Replacements in an antibody Fv against a helix-turn-helix regulator

The starting design is an antibody Fv directed at a helix-turn-helix transcriptional regulator from Actinomycetes. Every structure and binding outcome here is computed rather than measured.

Target: MKATRVTNTIRAQRFAHGEMTQAELARRIGVSRQTVIAIEQGRYSPSLEMAFQIAQVFGVPLDSVFQYAAARTGGSDSDDTSNGNGNGTGTGTEGEVT

Starting design: VH: QVQLQESGPGLVKPSETLSLTCTVSGFSVSSSDIHWVRQAPGKGLEWLGVIDLELVTLYNTPFTSRLTISVDTSKNQFSLKLSSVTAADTAVYYCAREEGIDIDHWGQGTLVTVSS VL: EIVLTQSPDFQSVTPKEKVTITCRASQSVHMMLHWYQQKPDQSPKLLIKHADELVSGIPSRFSGSGSGTDFTLTINSLEAEDAATYYCQQIFSDPLTFGQGTKLEIK

In silico complex, binder last:
Amino acid sequence: MKATRVTNTIRAQRFAHGEMTQAELARRIGVSRQTVIAIEQGRYSPSLEMAFQIAQVFGVPLDSVFQYAAARTGGSDSDDTSNGNGNGTGTGTEGEVT
Amino acid sequence: QVQLQESGPGLVKPSETLSLTCTVSGFSVSSSDIHWVRQAPGKGLEWLGVIDLELVTLYNTPFTSRLTISVDTSKNQFSLKLSSVTAADTAVYYCAREEGIDIDHWGQGTLVTVSS
Amino acid sequence: EIVLTQSPDFQSVTPKEKVTITCRASQSVHMMLHWYQQKPDQSPKLLIKHADELVSGIPSRFSGSGSGTDFTLTINSLEAEDAATYYCQQIFSDPLTFGQGTKLEIK
């Protein structure tokens, strides 16, 4: 399975929010604990909707939780078409649309 | 070497509590999740529940009122209790280890028969 | 609850044959699907994880493919010891669920 280029800070966010367990996050967003682990490890990219659900659990903006590595922070000039919150491409459904 | 071994009575009377132990070795009890799965004779696999490394339990919906999964870390033992059993609870019971997200090691299973 | 339906339920197969077993999920499980082999009187053994990742120590004649709702386990050039029951399992959503099983027997 090819890892995603989307990175995330879910573990840090869970720790900062009452040391929330992976099981509790899974319960709040309606997936298995195994799915949360796979997302944290970058083995599975959530759908746009699920990514927003995760951000809402922590009460933070989407780009505080998920980042796209192709536009390197501090090392890349980006044009105005870059968007770190997944705007404009996803269907907004559960995980990756198959 | 990771090992899991289920043990308990082979025969349980209807309406009583089925009680099983899973003794583990070759990994830290605090570093892995333990799943319980059963298989009625000649039938498929049925997931019962899990206790995770944070000691959070999750049970399959039909078992929520009857099933208790627990751990004794000092003994490297996991336990399953299923109350109010009927003949429908006759099965081989497995404990299985999850490493990360993969259930990669299974015990040998123990048959429990519910009969008068 | 996500229902997994395997096909076929049973297949009598000849050694050296290519065998294909399918698993269909009632809703998308993405790549969060495992395959197990279970021989008579033995516990299940993990063969394929994450739909297509072969577990270390499993013969390369086994492979998995698919995503979303449609998954396939393939045995290229069947061996006699591959006679067993095969189960798919989804790990995307609780409760975790198994397919009903596909039994392979040698002719």

Numbering runs sequentially along each chain, with VH and VL marking the binder's residues. VH Asp33 and VH Glu98 form salt bridges with target Arg33, while VH Ile101 rests against the same helix. VL Ile91 and VL Phe92 make backbone hydrogen bonds to target Ser32, just before that helix. Beyond it, VL His50 and VL Glu53 meet target Arg43, and VL His30 meets target Tyr44. Each round is compared with the working design, the best so far.

1. VH Ile101Tyr + VL Met32His changes two residues lying against target Gln34, with the isoleucine also touching target Ile37 and the methionine target Ala38. This variant is predicted to bind far less tightly than the working design. No reliable pose emerges. The rings may crowd the helix, but neither replacement can be blamed alone.

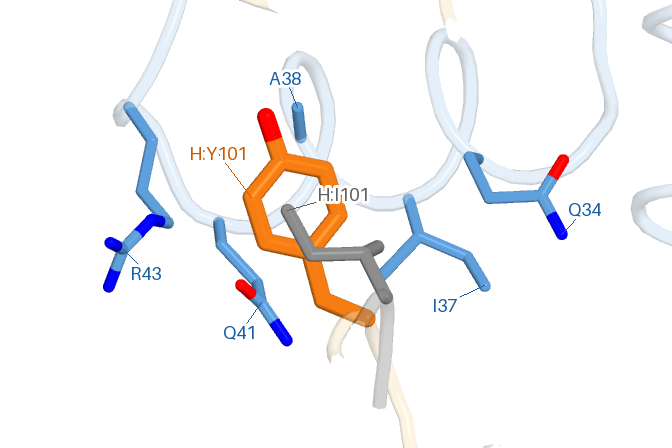
VH Ile101Tyr overlaid on the earlier pose, with the old side chain gray, the new one orange, and target Gln34, Ile37, Ala38, Gln41 and Arg43 blue. Throughout, dashed lines are the polar contacts of just the one model drawn; only those that persist from model to model count as bonds in the text.

2. VL Ser93Thr adds a methyl group to a CDR-L3 residue that grazes target Gly30, Val31 and Ser32. Predicted binding is about flat, and serine stays. Threonine is equally peripheral. Salt bridges appear elsewhere, from VH Asp52 to target Arg33 and VH Glu54 to target Arg14, without evident benefit.

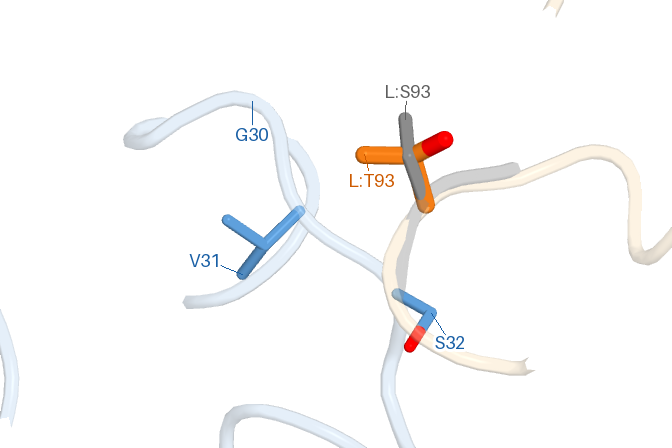
VL Ser93Thr beside target Gly30, Val31 and Ser32.

3. VL Asp94Gln removes the charge from a CDR-L3 residue resting on target Ser32. Judged against the working design, it confers essentially no change in modelled binding and is not kept. Glutamine only brushes that serine, and VL His30 loses its hydrogen bond to target Tyr44, suggesting that neither contact is decisive.

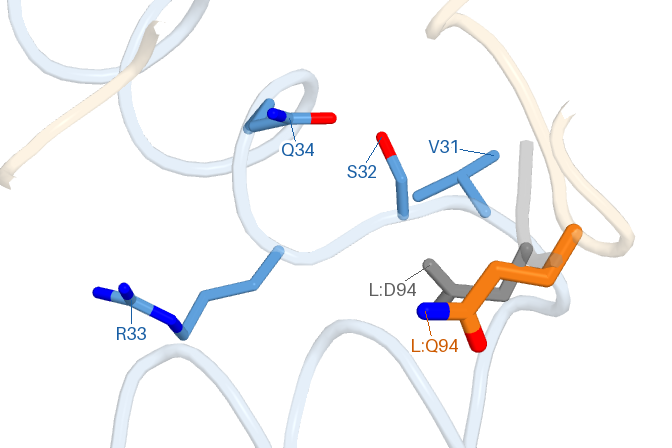
VL Asp94Gln near target Val31, Ser32, Arg33 and Gln34.

4. VL Phe92Val removes a CDR-L3 ring that lies against target Thr35, Tyr44 and Met50. The predicted verdict is an impaired binder, so phenylalanine stays. Valine keeps the backbone hydrogen bonds to target Ser32 and Thr35 but loses the packing, and the salt bridge from VL Glu53 to target Arg43 also goes. Valine probably cannot cover this largely nonpolar patch.

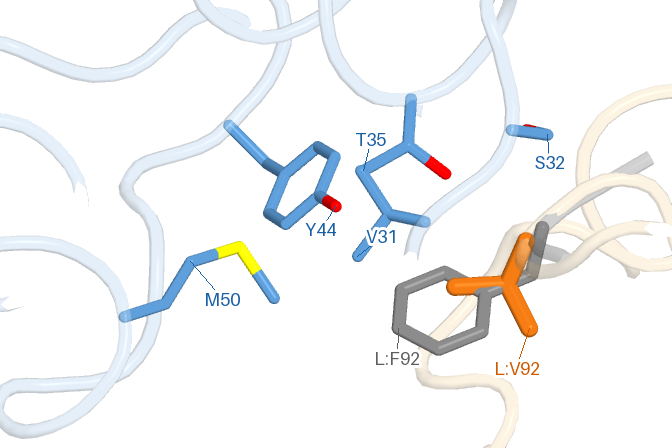
VL Phe92Val with target Val31, Ser32, Thr35, Tyr44 and Met50.

5. VH Val56Glu puts an acid at a CDR-H2 position with no lasting target contact. In this model, it appears to leave the Fv better at binding, and it joins the working design. The glutamate finds no consistent partner either, and VH Glu98 loses its salt bridge to target Arg33. These contacts do not explain the gain, though attraction to an arginine-rich surface is plausible.

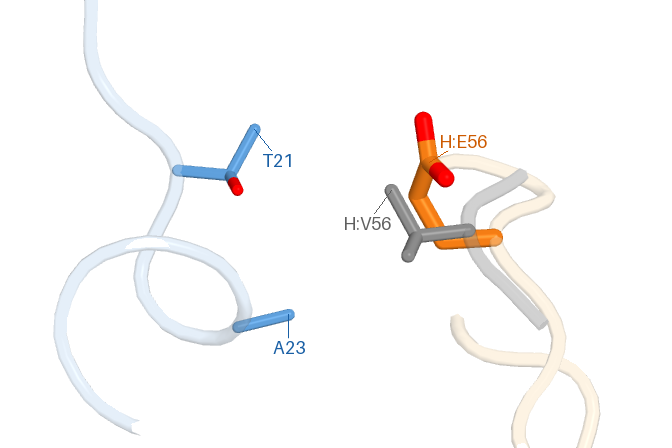
VH Val56Glu near target Thr21 and Ala23.

6. VL His30Asp replaces a CDR-L1 ring that touches and hydrogen-bonds to target Tyr44. With it installed, the Fv is expected to be a roughly equivalent binder, and histidine stays. Aspartate keeps the packing without the hydrogen bond, again suggesting that this bond contributes little.

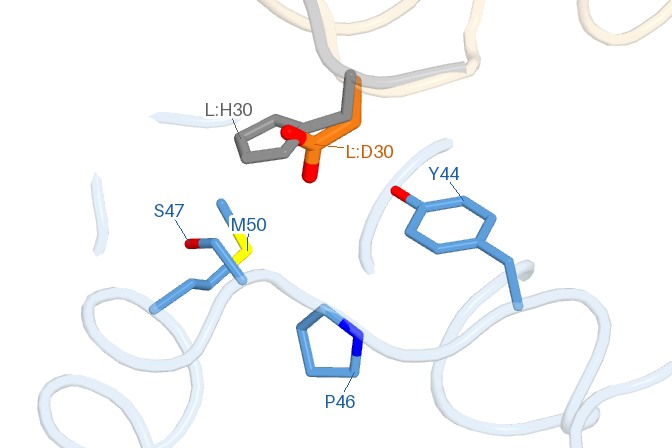
VL His30Asp, with the old binder overlaid on the new pose, near target Tyr44, Pro46, Ser47 and Met50.

7. VH Glu54Asn shortens and neutralizes a CDR-H2 residue leaning on target Thr21. The variant is predicted to bind less tightly than the working design and is dropped. Asparagine scarcely reaches the threonine, although VH Glu98 regains its salt bridge to target Arg33. Lost reach, lost negative charge or both may be responsible.

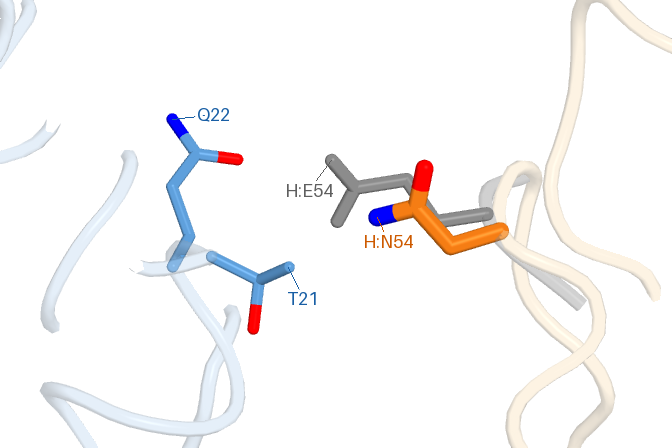
VH Glu54Asn beside target Thr21 and Gln22.

8. VH Glu98Asp shortens a CDR-H3 acid that touches and hydrogen-bonds to target Gln34. Predicted binding goes up, and the replacement is carried forward. Aspartate keeps the hydrogen bond without the packing, while VH Ile101 now touches target Arg43. The shorter acid may satisfy the glutamine's amide while letting the loop settle more comfortably.

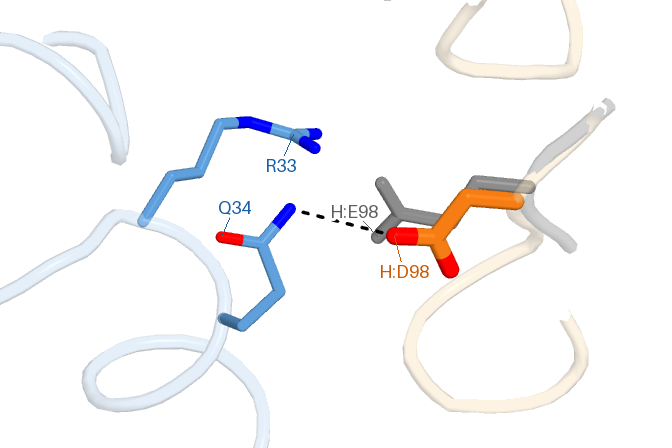
VH Glu98Asp beside target Arg33 and Gln34.

9. VL Phe92Leu + VL Ser93Thr changes the ring now covering target Val31, Thr35, Tyr44 and Met50, along with the serine skimming target Gly30 to Ser32. Against the working design, the pair confers greatly diminished predicted binding and is discarded. Leucine keeps the backbone bonds but loses target Val31 and Met50, while threonine remains marginal. Given round 2, leucine is the likelier cause.

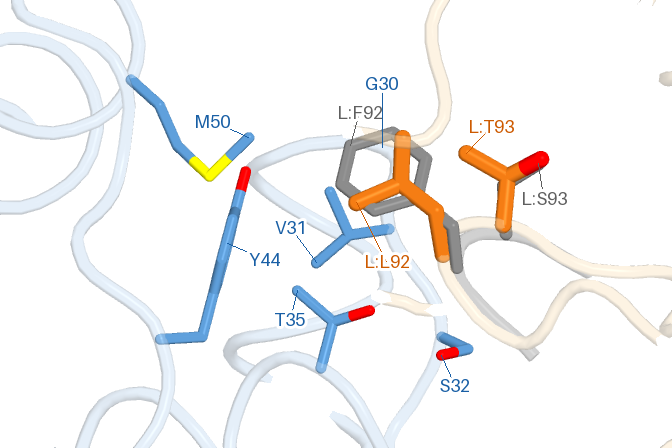
VL Phe92Leu + VL Ser93Thr with target Gly30, Val31, Ser32, Thr35, Tyr44 and Met50.

10. VL Phe92Leu alone removes the ring from that same patch. The computed verdict is a severely impaired binder, so phenylalanine stays. The backbone bonds survive, but the side-chain packing disappears, as does the hydrogen bond from VL His50 to target Arg43. Taken with valine, this suggests that hydrophobicity is insufficient and the patch favors a broad, flat ring.

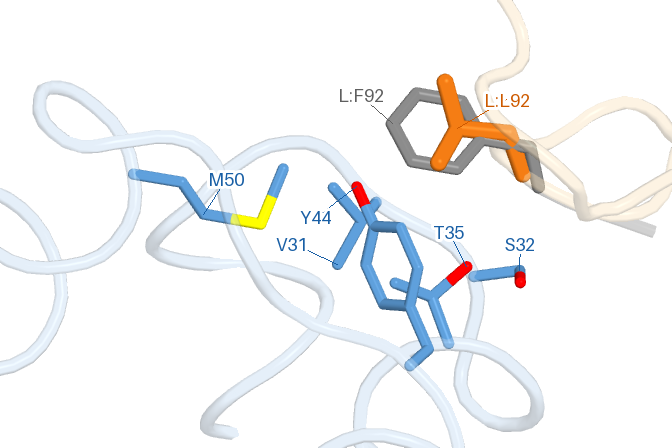
VL Phe92Leu with target Val31, Ser32, Thr35, Tyr44 and Met50.

11. VH His35Ala + VL Phe92Leu pairs the same ring replacement with truncation of a CDR-H1 histidine that lightly touches target Gln34. In this model, the pair leaves the Fv far worse at binding and is rejected. The complex cannot be placed with confidence. Since leucine alone is so costly, the alanine's effect is unknown.

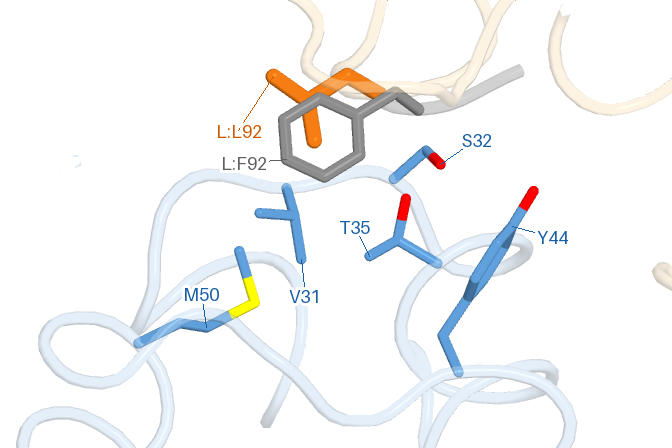
VL Phe92Leu, one of this round's replacements, with target Val31, Ser32, Thr35, Tyr44 and Met50.

12. VL Met32Ser + VL Asp52Leu alters a CDR-L1 residue packed against target Ala38 and a CDR-L2 residue hydrogen-bonded to the backbone of target Met1. With both installed, the Fv is expected to be a far inferior binder, and neither is kept. Serine only grazes target Tyr44, leucine has no stable partner, and VH Glu56 loses links it has by now formed to target Thr21 and Arg27. Lost packing or the lost acid could each contribute.

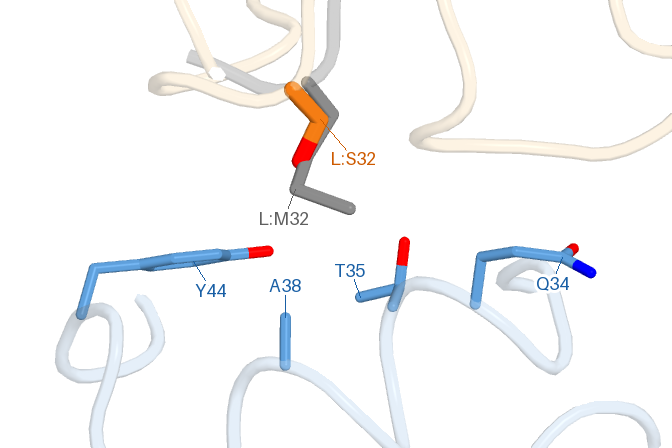
VL Met32Ser near target Gln34, Thr35, Ala38 and Tyr44.

13. VH Asp33Glu + VL His30Met lengthens the CDR-H1 acid paired with target Arg33 and replaces the histidine bonded to target Tyr44. The variant is predicted to bind less tightly and is set aside. Glutamate keeps the salt bridge, but VH Asp52 loses its own to that arginine, and methionine touches the tyrosine without a hydrogen bond. Since round 6 tolerates losing that bond, disruption around the arginine seems likelier, though neither replacement is isolated.

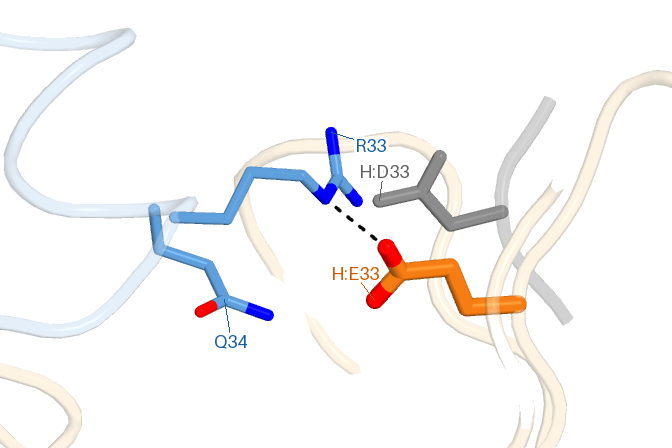
VH Asp33Glu beside target Arg33 and Gln34.

14. VH Ile101Phe enlarges the CDR-H3 residue now resting on target Arg43. Modelled binding goes down, and the replacement is not kept. The ring lies against target Ile37 and Gln41 instead. Aromatic bulk may fit poorly here, which would also agree with round 1.

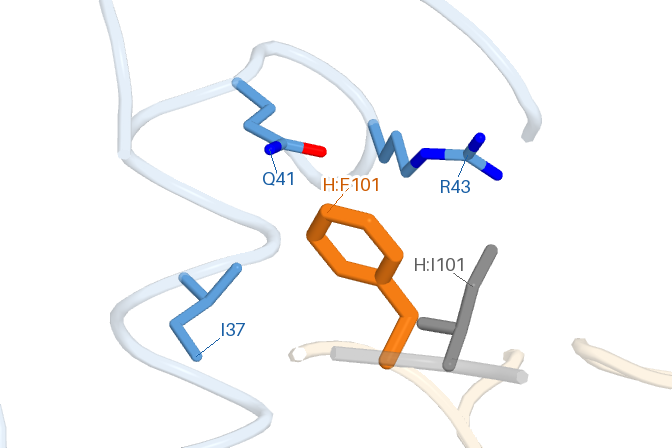
VH Ile101Phe with target Ile37, Gln41 and Arg43.

15. VH Leu53Thr + VH Ile101Gly changes a CDR-H2 leucine that brushes target Arg33 and removes the side chain touching target Arg43. Judged against the working design, the pair confers improved predicted binding, and both are adopted. Threonine hydrogen-bonds to target Arg33, and glycine just grazes target Gln34. VH Asp102 gains a salt bridge to target Arg43, although the like-charged VL Lys49 is now close to that arginine. The new hydroxyl may help, and glycine may let the aspartate approach, but the credit cannot be divided.

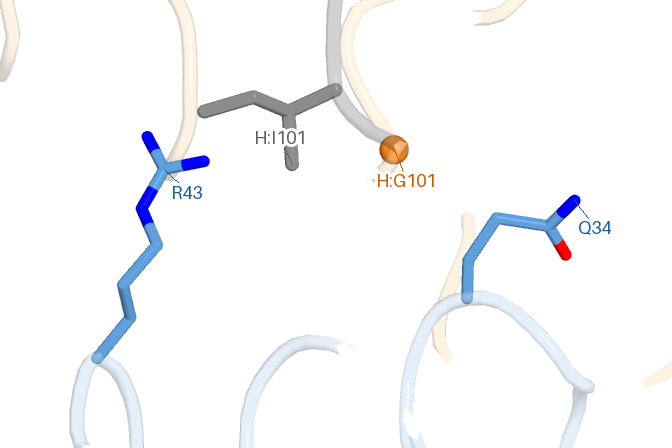
VH Ile101Gly near target Gln34 and Arg43.

16. VL Ile91Asn puts an amide at a CDR-L3 position that packs against target Gln34 and bonds through its backbone to target Ser32. The predicted verdict is an impaired binder, so isoleucine stays. Both contacts persist and do not explain the loss. Partly burying a polar group may carry a cost.

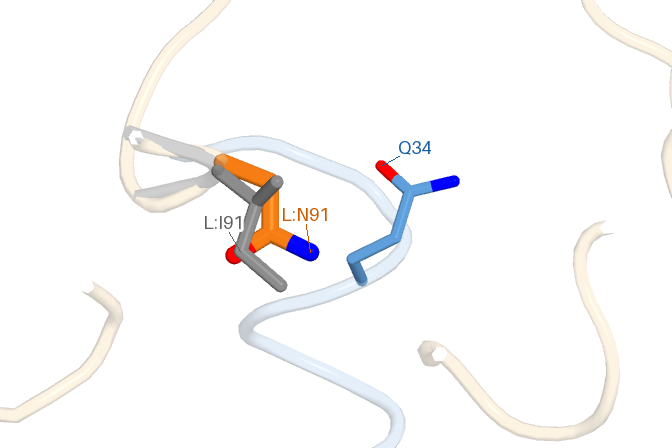
VL Ile91Asn beside target Gln34.

The best design overall comes from round 15 and carries VH Leu53Thr + VH Val56Glu + VH Glu98Asp + VH Ile101Gly. It is predicted to bind far better than the start, with a confidently modelled interface.

Final design: VH: QVQLQESGPGLVKPSETLSLTCTVSGFSVSSSDIHWVRQAPGKGLEWLGVIDTELETLYNTPFTSRLTISVDTSKNQFSLKLSSVTAADTAVYYCARDEGGDIDHWGQGTLVTVSS VL: EIVLTQSPDFQSVTPKEKVTITCRASQSVHMMLHWYQQKPDQSPKLLIKHADELVSGIPSRFSGSGSGTDFTLTINSLEAEDAATYYCQQIFSDPLTFGQGTKLEIK

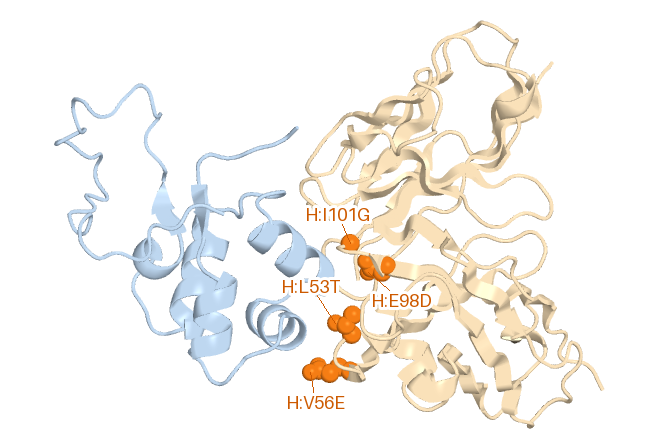
The whole final complex, with the target pale blue, the binder pale orange and side chains that differ from the start as orange spheres.

For this target, the predictions favor an aromatic anchor supported by well-placed acids. VL Phe92 covers target Val31, Thr35, Tyr44 and Met50, while its backbone and that of VL Ile91 hold target Ser32. Nonpolar VL Ile91 and VL Met32 lie along the target helix. VH Asp33, Asp52 and Thr53 surround target Arg33, VH Glu56 pairs with target Arg27, and VH Asp102 and VL Glu53 pair with target Arg43. Length seems to matter too, with the short VH Asp98 suiting target Gln34 and the longer VH Glu54 reaching target Thr21.

The predictions argue against valine or leucine at VL 92, asparagine at VL 91 or VH 54, and aromatic bulk at VH 101, where glycine is favored in combination with VH Thr53. VL 30, 93 and 94 tolerate the single replacements tried but gain nothing from them.